The starting design is a 74-residue minibinder modelled against a Fiersviridae coat protein. Its second strand pairs with the edge of a target sheet, and its second helix lies across the sheet's face.

Target: MGQQVNITVFDGAATPVSHTLVGEGIERMADGSLVARWKESLSAVPDYAQIRLTMTKRKLKSGVYRLSVRGEVPVMEAVGSQNSAGYTSPPKVAYVDTVDVTCFFHERSVLAGRRLVRQLVANVLGNISTSVAPVSTGPAPELIDQLIQVT

Starting design: SDLEDFFKKGGADIAIFADFDGPITVVAIRFSSVPVDDDDDDDDGEEAYERARKKQQEEWDKFLDEVEEFIAKQ

Computed backbone of the complex, before any changes:
Amino acid sequence: MGQQVNITVFDGAATPVSHTLVGEGIERMADGSLVARWKESLSAVPDYAQIRLTMTKRKLKSGVYRLSVRGEVPVMEAVGSQNSAGYTSPPKVAYVDTVDVTCFFHERSVLAGRRLVRQLVANVLGNISTSVAPVSTGPAPELIDQLIQVT
Amino acid sequence: SDLEDFFKKGGADIAIFADFDGPITVVAIRFSSVPVDDDDDDDDGEEAYERARKKQQEEWDKFLDEVEEFIAKQ
């Protein structure tokens, strides 16, 4: 059972800043994909330019699972120029930083194997060489390890 | 190698392959920064951003379809 719980992460800065990604629902696409979306909701950021997280589950005709996690972090331009009346134009998105992770797992794959691959990627990206207790709960571990998309 | 070249051409920065007496497992990871192109005189920043997001997603999905075909041939 995968509920679409909010996801809180920290940004890895020396003084960590938390970001809470609020669940926005699940969509079933025509090709059978289940797409779950989250978005931050900061009042100082235009709604279209909030940080986004997307998770997708699709079982291919071959029986392979195609699982995706995409993070999108837009970067705003500096403050816009003032007009003659002193109004400043709204800032625009200058570029977006994106991370895409896609896994293709055969339907015969087992939980322990999928968890190993997930943990390998996480530890390599985090440069972690010590023992770290696994976390098996939450939308991404449940998607990858258990093949359960939030509903 | 030819496999490394295939994934590099598709924009994957990290690829993991595993074969345990059976089906292949692939993980492909891309890190990207995509500028938002504002080439319209009355440009809506939201529309330009959504256009960039859509294009980036479509390009990655096209590559992933090619990975799917690669796996089917193994």

Binder residues 26 to 36 make alternating backbone hydrogen bonds along the target from Phe104 to Ala94. Structures and binding effects here are model predictions, and experiments may differ. Each step mutates the parent, the best binder so far, which carries on unless replaced.

The first step is S32R, at a strand serine whose backbone pairs with target Thr98. Predicted affinity matches the parent's. Arginine keeps the pairing and adds no contact of its own, so this position probably works through its backbone.

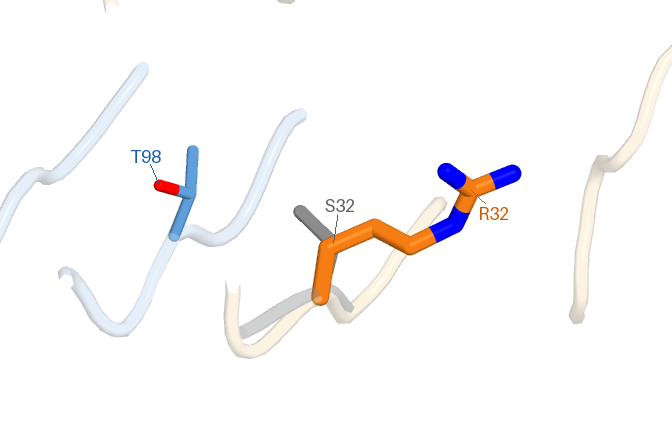
S32R beside target Thr98, with the old side chain gray, the new one orange and target residues blue. Each close-up shows one of several predicted models, with close polar atoms joined by dashes; the text follows the consensus of the predictions, so the two can differ.

The binder is next changed by E46Q, at a helix glutamate resting against target Tyr48. What follows is a large impairment of predicted binding. Glutamine still touches Tyr48, so the contacts do not explain the drop, though the lost negative charge may matter.

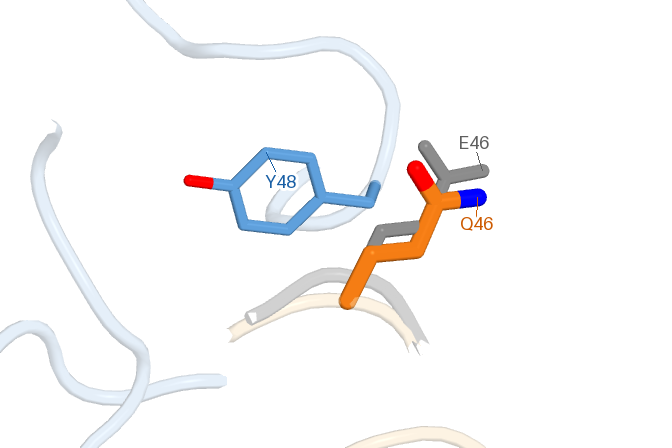
E46Q beside target Tyr48.

I71L alters a late helix residue that lies against target Phe104. This variant is expected to bind about as tightly as the parent. Leucine keeps the contact, and binder Glu68 also reaches the ring. Either greasy side chain seems adequate.

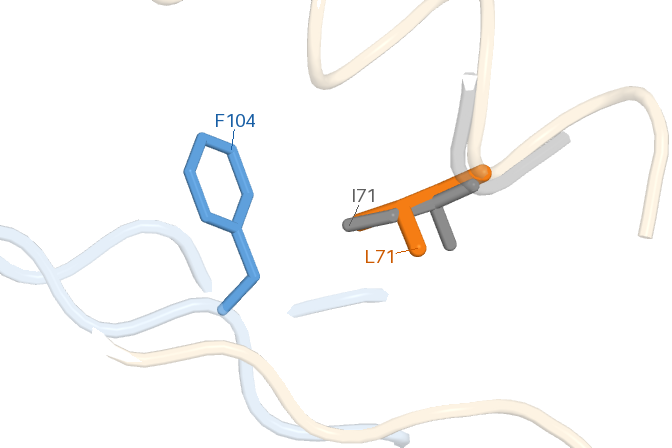
I71L beside target Phe104.

In S33R/G45N, the strand serine being replaced hydrogen-bonds to target Asp97, while the helix glycine only grazes target Tyr48 and Lys92. Predicted affinity increases, and this variant becomes the parent. Arg33 forms a salt bridge with Asp97 and both packs against and hydrogen-bonds to target Tyr95. Asn45 nestles among target Tyr48, Lys92 and Val93, hydrogen-bonding to Tyr48 and the Val93 backbone. Either could help, and this step cannot separate them.

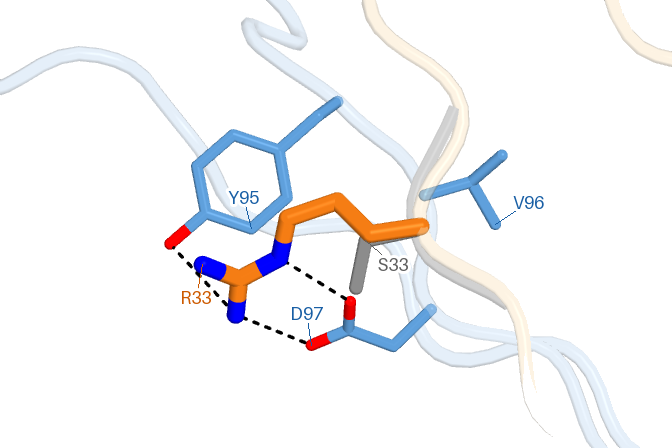
S33R with target Tyr95, Val96 and Asp97.

R53D reverses the charge of a helix arginine that pairs with target Glu72 and lies against the like-charged target Arg52. There is no net effect on predicted binding. Aspartate bridges to target Arg52 and Arg70 but sits near Glu72, while binder Tyr49 loses target Pro74 and Val93. This mixed patch appears to offer either charge both attraction and repulsion.

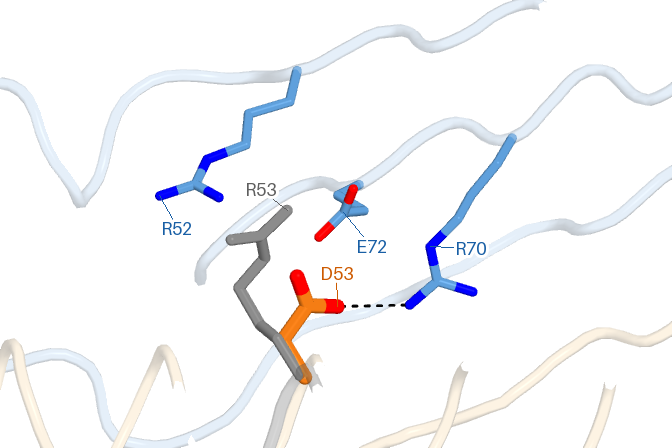
R53D with target Arg52, Arg70 and Glu72.

Q57S shortens a helix glutamine that, in the current parent, touches and hydrogen-bonds to target Arg70. The variant should bind about as well as the parent, according to the prediction. Serine hardly reaches Arg70, suggesting that the contact contributes little.

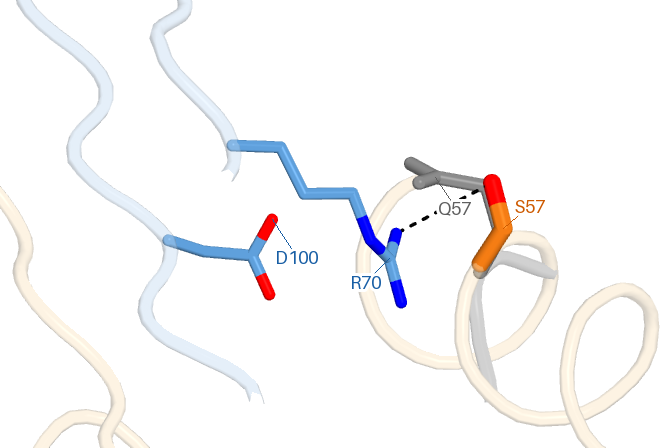
Q57S with target Arg70 and Asp100.

Variant E50K/L64F changes two helix residues: a glutamate salt-bridged to target Arg52, and a leucine lying on target Arg66, Thr102 and Phe104. Computed affinity decreases. Lys50 finds no lasting partner, Phe64 keeps the leucine's neighbors, and binder Arg30 loses its salt bridge to target Asp100. The charge reversal near Arg52 or the added bulk could be responsible.

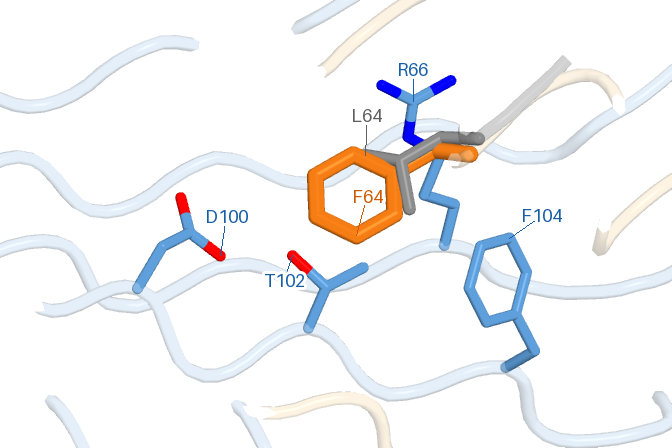
L64F with target Arg66, Asp100, Thr102 and Phe104.

L64I/E68D changes the same leucine along with a helix glutamate that touches target Leu60 and pairs with target Arg66. Predicted binding suffers. Both replacements keep those partners, but binder Asp61 loses its salt bridge to Arg66. Earlier branching at 64 or shorter reach at 68 may disturb the fit, though neither is tested alone.

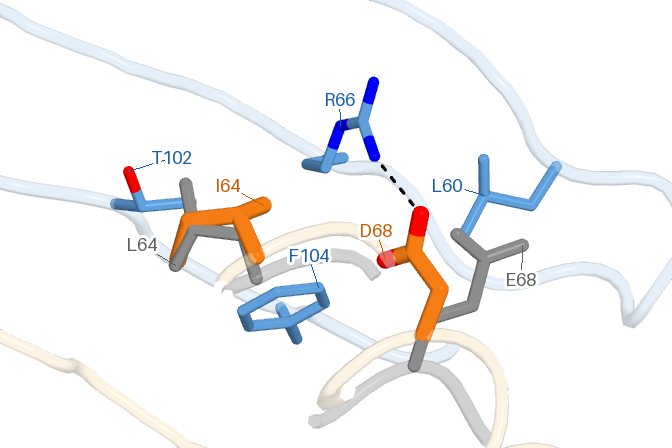
L64I/E68D with target Leu60, Arg66, Thr102 and Phe104.

R33G/E50Q removes the arginine engaging target Tyr95 and Asp97 and neutralizes the glutamate paired with target Arg52. The variant is expected to bind less tightly than the parent. Both salt bridges vanish, and the new residues merely brush the target. Glycine may also loosen the strand. Losing Glu50 is common to this step and E50K/L64F, which casts suspicion on it without isolating it.

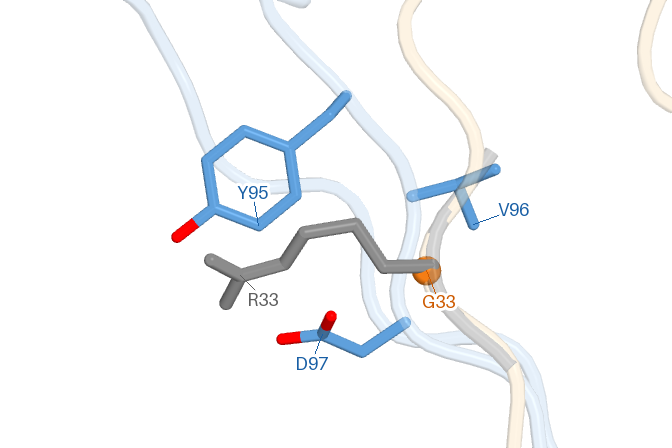
R33G with target Tyr95, Val96 and Asp97.

Variant P23L replaces the proline near the start of the pairing strand, which touches target His106. Predicted affinity rises, and the mutation is carried forward into a new parent. Leucine keeps His106 and also reaches target Arg108. Its longer nonpolar side chain probably covers more surface at this end of the interface.

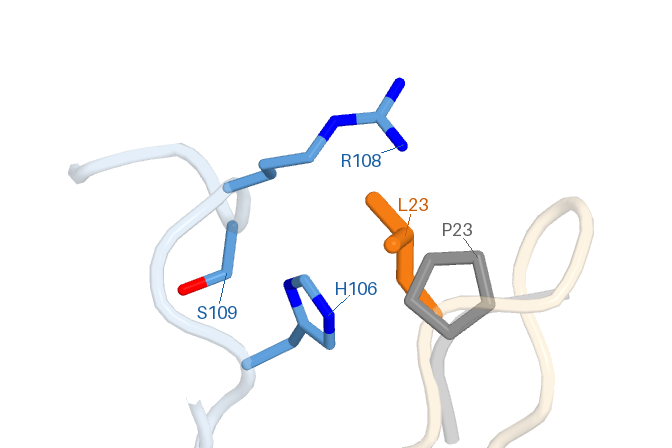
P23L with target His106, Arg108 and Ser109.

The binder is then changed by A28Q, at a strand alanine whose backbone pairs with target Thr102. The predicted result is impaired binding. Glutamine keeps the pairing and packs against Thr102, but hydrogen bonds from binder Trp60 to Thr102 and binder Gln56 to target Arg70 disappear. A larger polar group may sit poorly beside the helix.

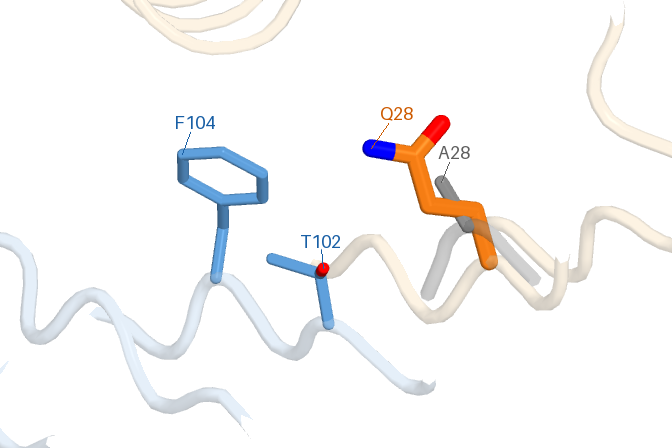
A28Q with target Thr102 and Phe104.

V34A trims a strand valine that makes backbone hydrogen bonding to target Val96. Taken alone, it is expected to bind as tightly as the parent. The pairing survives, although binder Gln56 loses its hydrogen bond to target Arg70 and its packing on target Thr98. The backbone again seems to do the work.

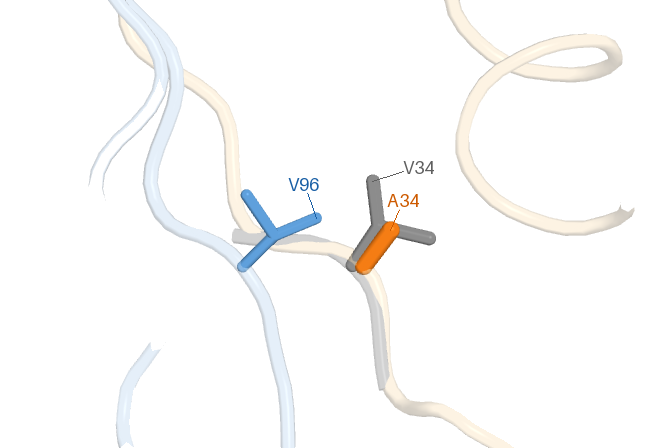
V34A beside target Val96.

Variant R33P returns to the arginine that engages target Tyr95 and Asp97. Modelled affinity falls below the parent's. Proline makes only glancing contact, and farther away binder Ile29 loses target Val121 and binder Trp60 its hydrogen bond to target Thr102. Proline lacks an amide hydrogen and restricts the backbone, so it plausibly distorts the strand.

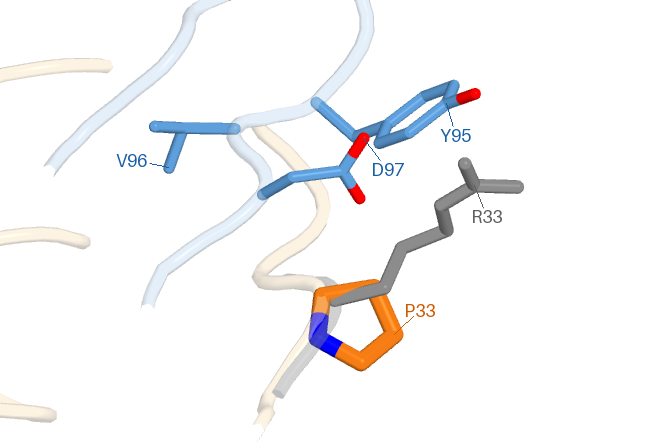
R33P with target Tyr95, Val96 and Asp97.

R33S restores the original serine in place of that arginine on target Tyr95 and Asp97. Predicted binding shows no net change. Serine gives up Tyr95 and the salt bridge but hydrogen-bonds to Asp97. Arginine therefore looks dispensable, which points to Asn45 as the likely source of the S33R/G45N gain. A polar partner for Asp97 on an undistorted strand may be enough.

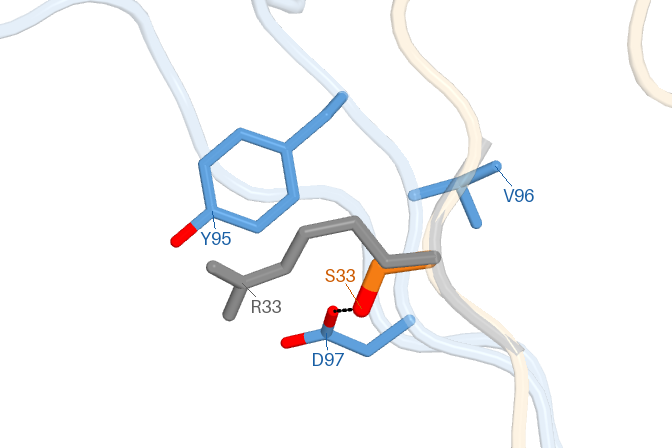
R33S with target Tyr95, Val96 and Asp97.

A28L puts leucine at the alanine paired with target Thr102. This variant is expected to bind about as tightly as the parent. The backbone pairing holds, while binder Trp60 again loses its hydrogen bond to Thr102. Neither that loss nor size alone, then, seems to explain the glutamine result.

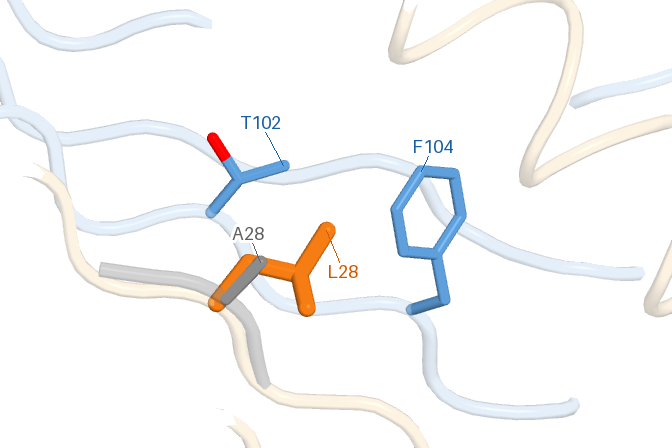
A28L with target Thr102 and Phe104.

Variant A28H places histidine at the same alanine opposite target Thr102. Predicted affinity decreases. The pairing persists, but binder Arg30 loses its salt bridge to target Asp100, and binder Gln56 its hydrogen bond to target Arg70. Across the three substitutions, the site appears to accept nonpolar bulk more readily than polar bulk.

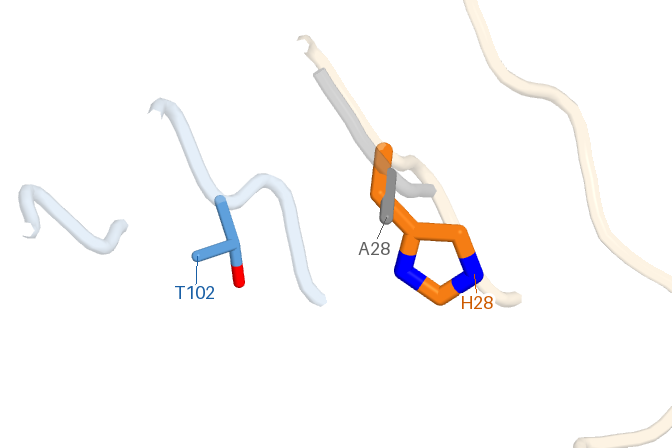
A28H beside target Thr102.

The best design overall is P23L/S33R/G45N. It is predicted to bind far better than the starting design, and its interface is modelled with confidence.

Final design: SDLEDFFKKGGADIAIFADFDGLITVVAIRFSRVPVDDDDDDDDNEEAYERARKKQQEEWDKFLDEVEEFIAKQ

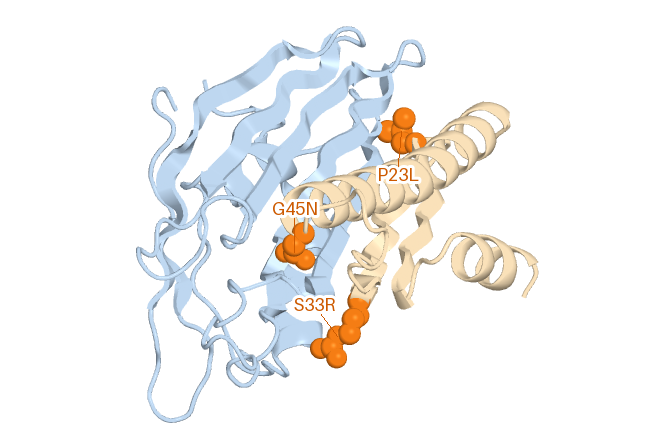
The final complex, with the target pale blue, the binder pale orange and side chains that differ from the start shown as orange spheres.

For this target, the predictions favor a regular binder strand paired along target Ala94 to Phe104, with a helix covering the adjacent face. On the strand, they favor leucine at 23 against target His106 and Arg108, alanine or leucine at 28, and arginine or serine at 33 facing target Asp97. On the helix, they favor glutamate at 46 and, by inference, asparagine at 45, both beside target Tyr48. Glu50, opposite target Arg52, and Leu64 and Glu68, around target Arg66, are worth retaining, although each was changed only in combination. Binder Ile29 and Trp60 also contact the target but remain untested.

Binder positions 32, 34, 53 and 57 tolerate the substitutions tried, and 71 takes either isoleucine or leucine against target Phe104. The predictions argue against proline at 33, bulky polar side chains at 28 and, most strongly, replacing Glu46 with glutamine.